Interviewer: What is the target?

Designer: A peptidylprolyl isomerase from Myxococcota, possibly just one domain of it.

Interviewer: And the site?

Designer: A patch of strands and loops with helices alongside, mixing hydrophobic side chains, exposed backbone and charged groups. Every structure and binding outcome here is computed, with nothing measured.

Interviewer: The target sequence is: MAHRFALALLLCACGGAPAPTPSNPSAPAAPSTPADECLAEASAPRTPKAGAPDMLTLSHILVRHKDLKRSEGATRSRGEACLRAREAREKLLAGAEWDAVAKEYSDAGDATGGKLGSVSKSELDETFANAAFALDAGELSHVVETPRGFHVIARSQ

The starting minibinder, 88 residues long, is: MSEEVARALREAQSDEELVRAFRRALLEAGFPRDPSLSERAKRRRLRNAVEILEDGSAELRRRLRERPEEAIEAFARDMDPQSELFRD

This is the structural model for those sequences.
Amino acid sequence: MAHRFALALLLCACGGAPAPTPSNPSAPAAPSTPADECLAEASAPRTPKAGAPDMLTLSHILVRHKDLKRSEGATRSRGEACLRAREAREKLLAGAEWDAVAKEYSDAGDATGGKLGSVSKSELDETFANAAFALDAGELSHVVETPRGFHVIARSQ
Amino acid sequence: MSEEVARALREAQSDEELVRAFRRALLEAGFPRDPSLSERAKRRRLRNAVEILEDGSAELRRRLRERPEEAIEAFARDMDPQSELFRD
Repeated sequence: MAHRFALALLLCACGGAPAPTPSNPSAPAAPSTPADECLAEASAPRTPKAGAPDMLTLSHILVRHKDLKRSEGATRSRGEACLRAREAREKLLAGAEWDAVAKEYSDAGDATGGKLGSVSKSELDETFANAAFALDAGELSHVVETPRGFHVIARSQ
Repeated sequence: MSEEVARALREAQSDEELVRAFRRALLEAGFPRDPSLSERAKRRRLRNAVEILEDGSAELRRRLRERPEEAIEAFARDMDPQSELFRD
């Protein structure tokens, strides 16, 4: 009795069996800023809808940043550009007119009002296309990061 | 762009006249300017341009009436630089 009890205690007490506690808690993760949250959402992969039409009618708003290969003189940081695109999206969801928001926010030229017309998936940048073809008609995308910067995509048809 | 087409844009009295002049003006400007496009893709982009005008963009129509040469060049440039979204 005492020998078996002592052996069991030695196995438990001598540290032969590590406690099944969670791994050592790491330092708390740095707090996410609104910019970090925007960037994480903007780079998240998008999945085209099954059964989406072959062609969509699309418009977009583009916000450039200073770190792009073709920054076109943009001065915003990448995080600031993401948040600016999100602000444009919020205004559109609140009912602001597309042309007014595009004129104020878009770094794409304003001659077309951000309209791309009717386009097929294979005609578009892959990341842009995946986001666009995930939309229902009448829907507005979350902010999407491409090599051109940050986009808000509108599907009208 | 020829003076004849510029005048037609400024003086168009119907949607049909405006569309005809606009289409001709884009072609004279070399739109679409991406030389890698197939002939089918070029026709589709020209059709897209006409559809954008027909959707009733008041600002585009105003620019075409007031400063047609500038409006056509800006339109062609904006559609061509954005072709990086159309590739691949």

How do they meet?

Designer: Binder helix 3 lies along the target strand around Ser118. Helix 5 reaches from the target's Gly109–Thr112 loop across a hydrophobic patch around Leu116 and Leu124 to Arg70 and Arg148. Mutations are always in the binder, and each mutant is built on and compared with the template, the best design so far.

Interviewer: Take Glu51→Tyr + Asp78→Ser + Leu85→Phe + Phe86→Ile. Glu51 has no steady partner, Asp78 hydrogen-bonds to the target loop's backbone, and Leu85 and Phe86 cover the hydrophobic patch.

Designer: This is a poorer predicted binder. Tyr51 gains contact with target Thr57 and Gly117, and Phe85 still sits on the patch, but Ser78 only grazes the loop and Ile86 keeps only target Glu123. The lost loop bonds and thinner packing probably outweigh the gains.

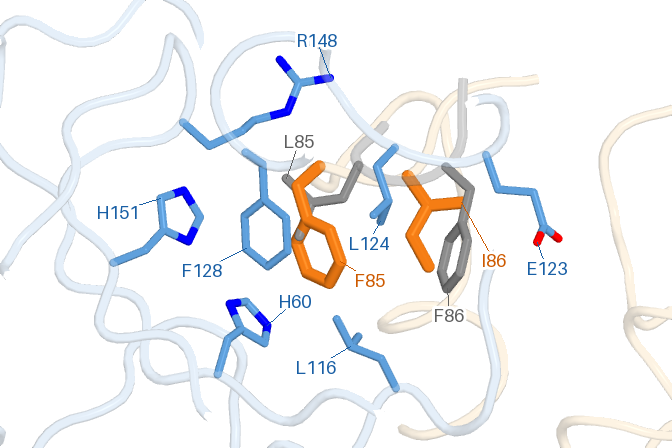
Leu85→Phe and Phe86→Ile near target His60, Leu116 and Glu123, with old side chains gray, new ones orange and target residues blue. Only one of the repeated predictions is pictured each time, with dashes for its possible hydrogen bonds; the text counts only contacts that most of the models share.

Interviewer: What about Phe75→Leu + Leu85→Gly + Phe86→Gln? Phe75 rests on target Ala111 and Thr112, the other two on the patch.

Designer: It is predicted to be harmless, though no gain, so the template stays. Leu75 keeps Thr112, while positions 85 and 86 leave the patch. The binder shifts, and its Leu37, Arg45 and Gln82 gain contacts with target Glu123, which may compensate.

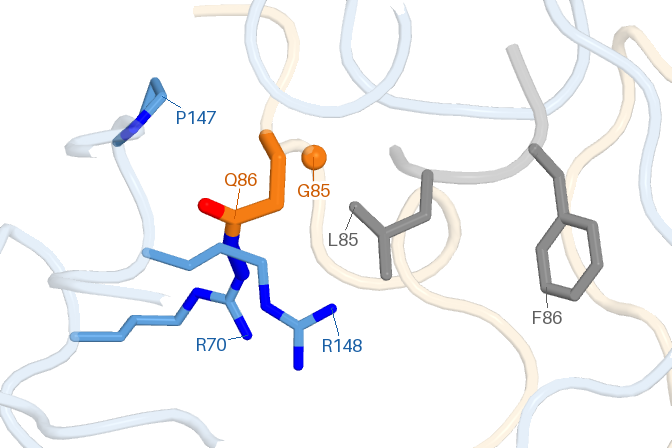
Phe86→Gln and Leu85→Gly near target Arg70, Pro147 and Arg148, with the old binder laid onto the new pose.

Interviewer: And Arg63→Tyr + Ser83→Ala? Arg63 forms a salt bridge with target Asp110, and Ser83 has no steady contact.

Designer: The pair is predicted to be helpful and becomes the template. Neither new residue holds onto the target. Elsewhere, binder Pro81 gains target Leu116 while Leu85 loses Phe128, among other small exchanges. Alanine may favor the helix, but the contacts don't explain the gain.

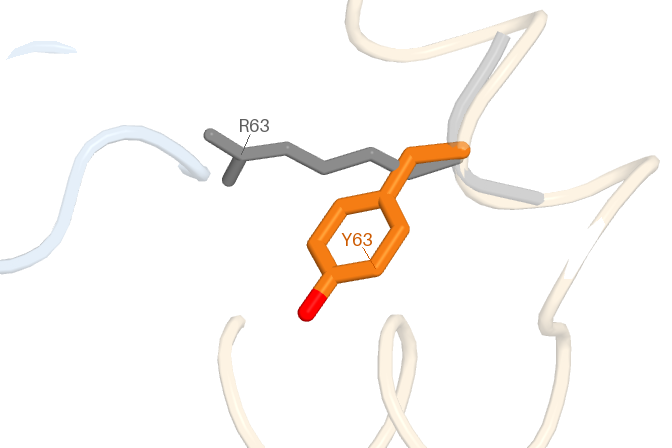
Arg63→Tyr, with the old binder laid onto the new pose and no target residue near enough to draw.

Interviewer: Consider Asn48→Phe + Ala76→Val + Gln82→Tyr. Asn48 bonds to the backbone of target Ser118, Gln82 to that of Ser122 and Glu123, and Ala76 has no partner.

Designer: A far poorer predicted binder results, with no reliable placement on the target. Trading two flexible or compact amides for rings may sacrifice backbone bonds and crowd the interface.

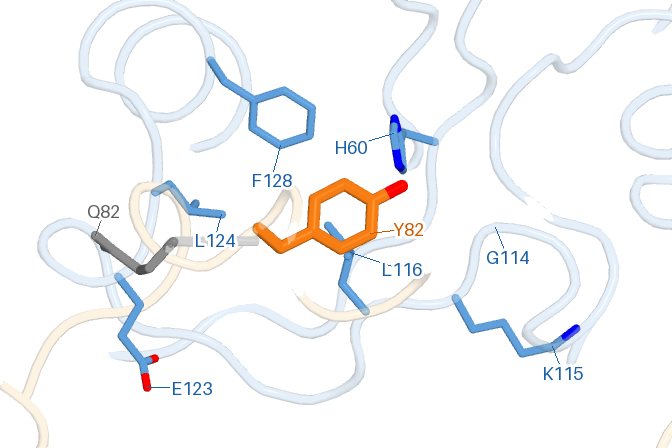
Gln82→Tyr, laid onto the earlier pose, near target Leu116, Glu123 and Leu124.

Interviewer: How does Asn48→Arg + Glu84→Asp + Leu85→Asp fare? Asn48 holds the target strand, Glu84 pairs with target Arg70, and Leu85 now just brushes Arg64.

Designer: It is predicted to be very harmful, and the docking becomes uncertain. Arginine may be too long against the strand, or aspartate unwelcome beside the hydrophobic patch; the mutant can't separate these.

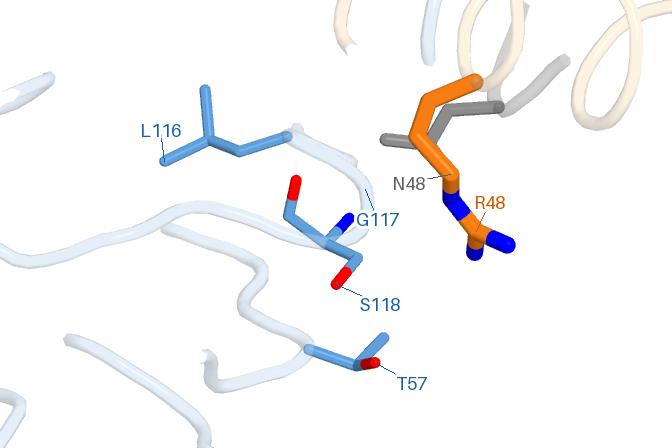
Asn48→Arg near target Thr57, Gly117 and Ser118.

Interviewer: Then Leu37→Phe + Arg44→Leu + Pro81→Tyr? Leu37 touches target Glu123, Arg44 engages Met55, Ser118 and Glu123, and Pro81 lies on Leu116 and Leu124.

Designer: This better predicted binder takes over as template. The pose moves, leaving Phe37 and Leu44 without steady partners. Tyr81 hydrogen-bonds to target Arg64 and rests on Ala108, while binder Arg47 and Glu51 bond to target Ser118. Tyrosine's reach and hydroxyl plausibly suit that polar rim, though all three mutations share the credit.

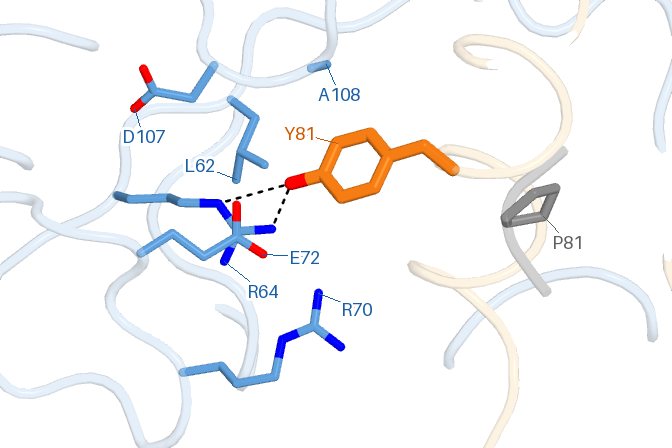
Pro81→Tyr near target Arg64, Glu72 and Ala108, with the old binder laid onto the new pose.

Interviewer: What of Asp55→Ile + Phe86→Lys + Asp88→His? Asp55 skims target Lys115, Phe86 covers Leu116, Leu124 and Phe128, and Asp88 is unpaired.

Designer: The set is predicted to be strongly harmful, with no dependable binding mode. Glutamine at 86 is tolerated in an earlier, shifted pose, but burying a charge on the patch is probably costly.

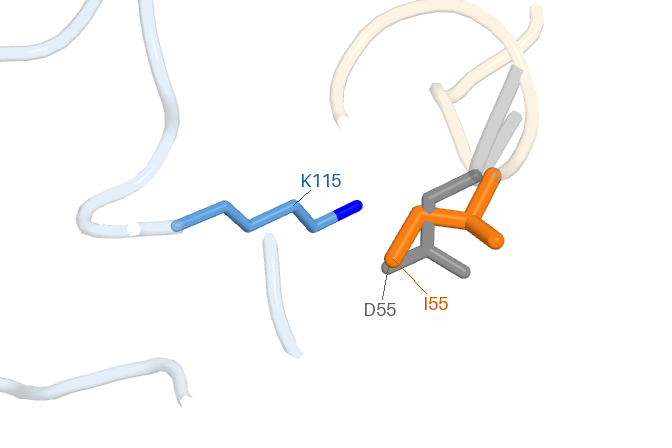
Asp55→Ile, laid onto the earlier pose, beside target Lys115.

Interviewer: Now Glu51→Ile + Leu60→Phe + Glu84→Asp. Glu51 bonds to target Ser118, binder Leu60 grazes target Ala111, and Glu84 holds Arg70 and Arg148.

Designer: These are predicted to be helpful and are carried forward. Ile51 gives up the hydrogen bonds, but Phe60 settles on Ala111, binder Ile52 gains target Thr112 and Gly117, and Asp84 keeps both arginines. Fuller packing may be the reason. Asp84 alone seems an unlikely cause of the earlier predicted harm.

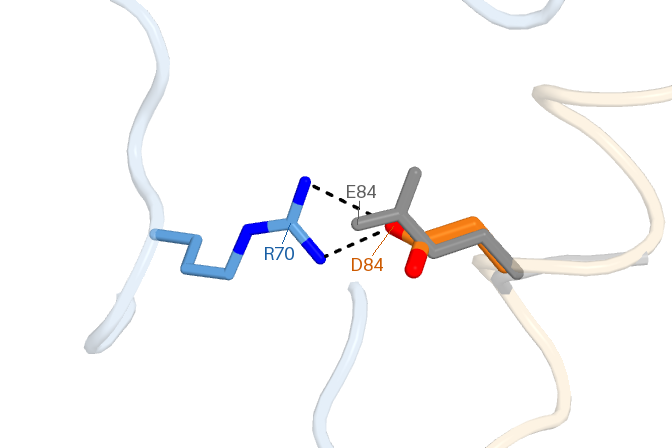
Glu84→Asp beside target Arg70.

Interviewer: And Asn48→Gln + Ile51→Glu + Ile52→Val + Phe86→Leu? The first three lie along the target strand, Asn48 bonding to Ser118, and Phe86 is on the patch.

Designer: The mutant is a better predicted binder and the new template. Gln48 keeps the Ser118 bond and also reaches target Glu123, while Glu51 regains the Ser118 backbone. Val52 retains target Thr112, Lys115 and Leu116. Leu86 stays on the patch and bonds backbone to backbone with target Asp125. Slightly smaller hydrophobic residues may let the polar groups seat more closely.

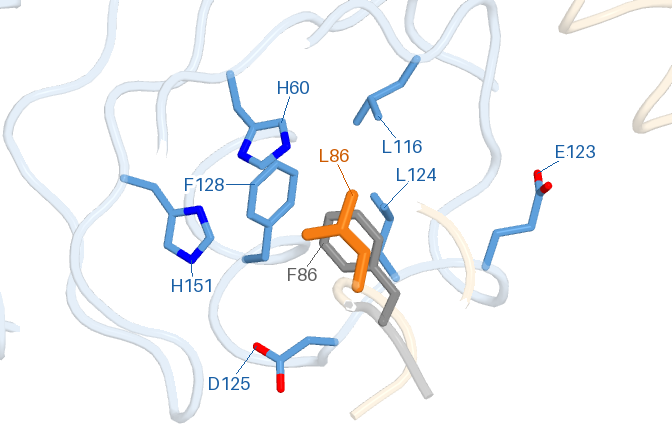
Phe86→Leu among target Leu116, Leu124, Asp125 and Phe128.

Interviewer: Take Asp55→Tyr + Asp78→His. Asp55 contacts target Lys115, and Asp78 bonds to the backbone all along Gly109–Thr112.

Designer: It is a much poorer predicted binder, lacking a trustworthy pose. A small carboxylate suits a loop offering backbone NH groups, and histidine probably can't replace it, although Tyr55 may contribute.

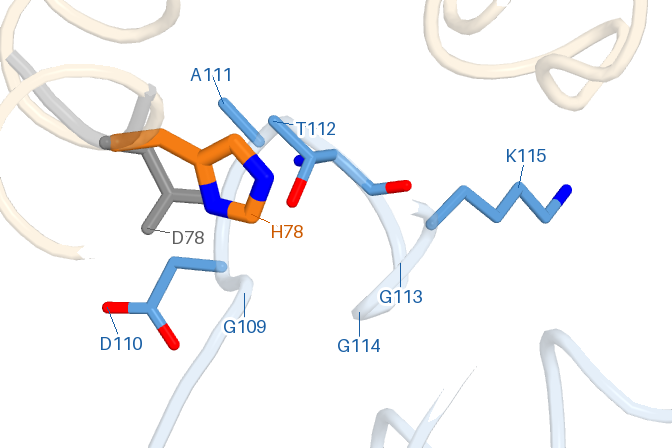
Asp78→His, laid onto the earlier pose, against target Gly109, Asp110, Ala111 and Thr112.

Interviewer: What about Glu51→Gln + Val52→Ser? Glu51 bonds to target Ser118, and Val52 sits against Thr112, Lys115 and Leu116.

Designer: This too is predicted to be very harmful, and the binder finds no convincing position. Since position 51 earlier accepts isoleucine, I suspect the loss of valine's nonpolar surface.

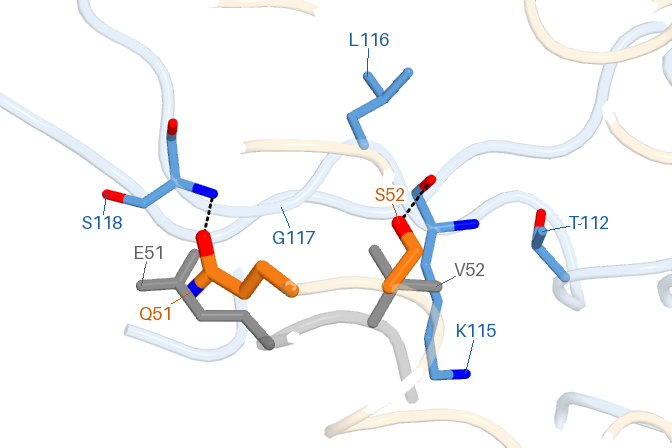
Val52→Ser and Glu51→Gln near target Thr112, Lys115, Leu116 and Ser118.

Interviewer: And Phe75→Tyr + Asp78→Gly + Asp84→Pro? Phe75 and Asp78 hold the target loop, and Asp84 bridges target Arg70 and Arg148.

Designer: We get a far poorer predicted binder whose placement is unresolved. Two carboxylate anchors vanish together, and glycine and proline could also unsettle helix 5.

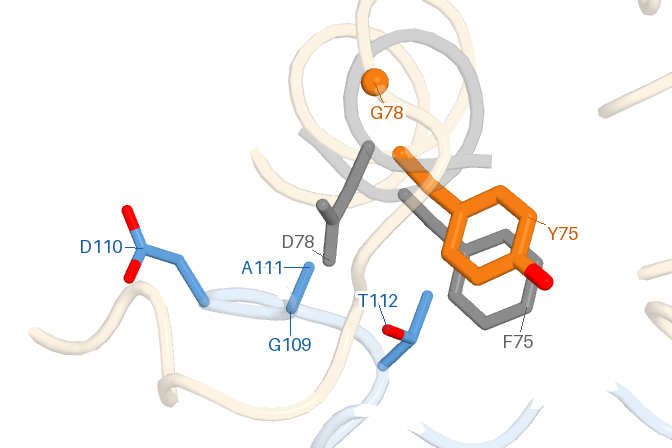
Asp78→Gly and Phe75→Tyr, laid onto the earlier pose, by target Gly109 to Thr112.

Interviewer: Consider Glu51→His + Gln82→Gly + Asp84→Tyr + Asp88→Tyr. Glu51 bonds to target Ser118, Gln82 to His60 and Thr112, and both aspartates pair with Arg70 and Arg148.

Designer: The combination is predicted to be severely harmful. His51 rests on target Thr57, and Gly82 loses its hydrogen bonds. The tyrosines still touch the arginines but can't form salt bridges. Lost charge pairing is a likely contributor.

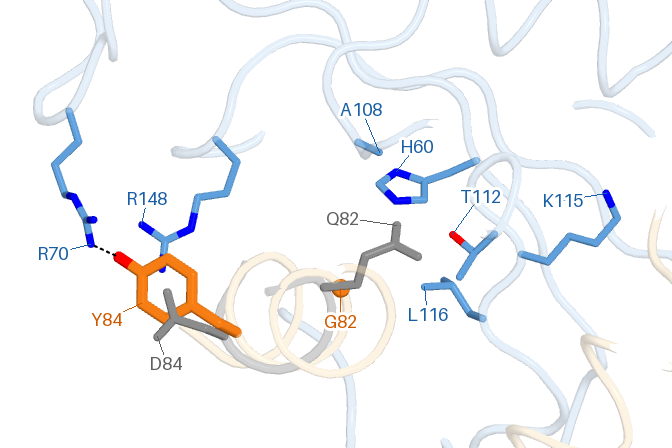
Gln82→Gly and Asp84→Tyr near target His60, Arg70, Thr112 and Arg148.

Interviewer: How about Glu51→Ala + Ser57→Glu + Tyr81→Ile + Arg87→Val? Glu51 holds target Ser118, Ser57 touches Asp99, Tyr81 bonds to Arg64 and Glu72, and Arg87 grazes Glu123 and Asp125.

Designer: It is a much poorer predicted binder. Val87 gains a backbone bond to Glu123, but Ala51 loses contact, Ile81 keeps only target Ala108, and binder Gln48 loses both hydrogen bonds. Glu57 also puts a negative charge beside Asp99. Repulsion and missing bonds probably add up.

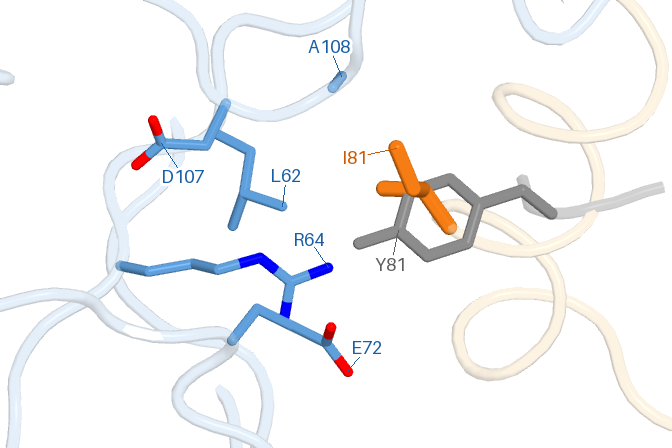
Tyr81→Ile near target Arg64, Glu72 and Ala108.

Interviewer: And Val52→Asn + Phe75→Leu + Tyr81→Leu + Leu85→Lys? Val52 and Phe75 flank target Thr112, Tyr81 bonds to Arg64 and Glu72, and Leu85 lies on Leu62 and Arg148.

Designer: This is predicted to be highly harmful, with no credible complex. Position 52 again turns polar, the tyrosine hydroxyl goes, and lysine may repel Arg148. Leu75, tolerated earlier, is less suspect.

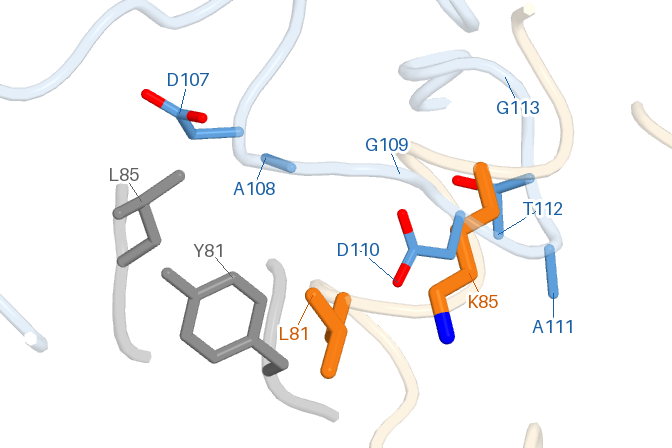
Tyr81→Leu and Leu85→Lys, laid onto the earlier pose, near the target loop from Asp107 to Gly113.

Interviewer: Which design is best overall?

Designer: The template carrying Leu37→Phe + Arg44→Leu + Asn48→Gln + Ile52→Val + Leu60→Phe + Arg63→Tyr + Pro81→Tyr + Ser83→Ala + Glu84→Asp + Phe86→Leu, with Glu51 restored. It is a far better predicted binder than the start, with a confidently modelled interface.

Its sequence is: MSEEVARALREAQSDEELVRAFRRALLEAGFPRDPSFSERAKRLRLRQAVEVLEDGSAEFRRYLRERPEEAIEAFARDMDYQADLLRD

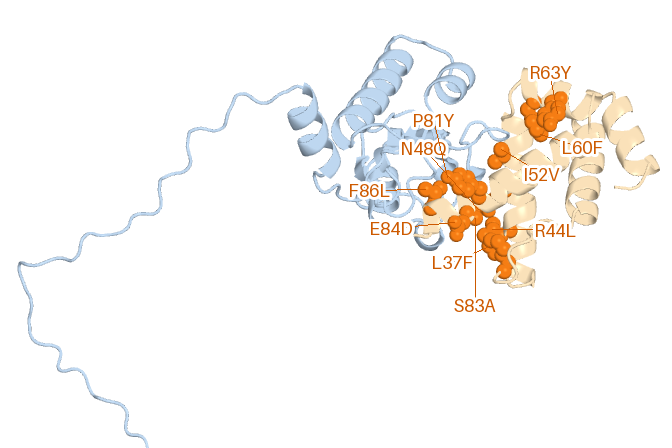
The final complex, target pale blue and binder pale orange, with side chains that differ from the start as orange spheres.

Interviewer: What does this target want from a binder?

Designer: The predictions favor aspartate at binder position 78 for the target's Gly109–Thr112 loop, and acids at 84 and 88 for Arg70 and Arg148. They favor hydrogen-bonding side chains at 48, 81 and 82, with Gln48 and Glu51 along target Ser118 and Tyr81 reaching Arg64 and Glu72. Nonpolar residues suit the rest: valine at 52, phenylalanine at 60 and 75 over target Ala111, and leucine at 85 and 86.

They disfavor aromatic or basic residues at 48, polar ones at 52, charges at 85 or 86, an acid facing target Asp99, and replacing Asp78. Because the mutations come in groups, each single-position preference remains an inference.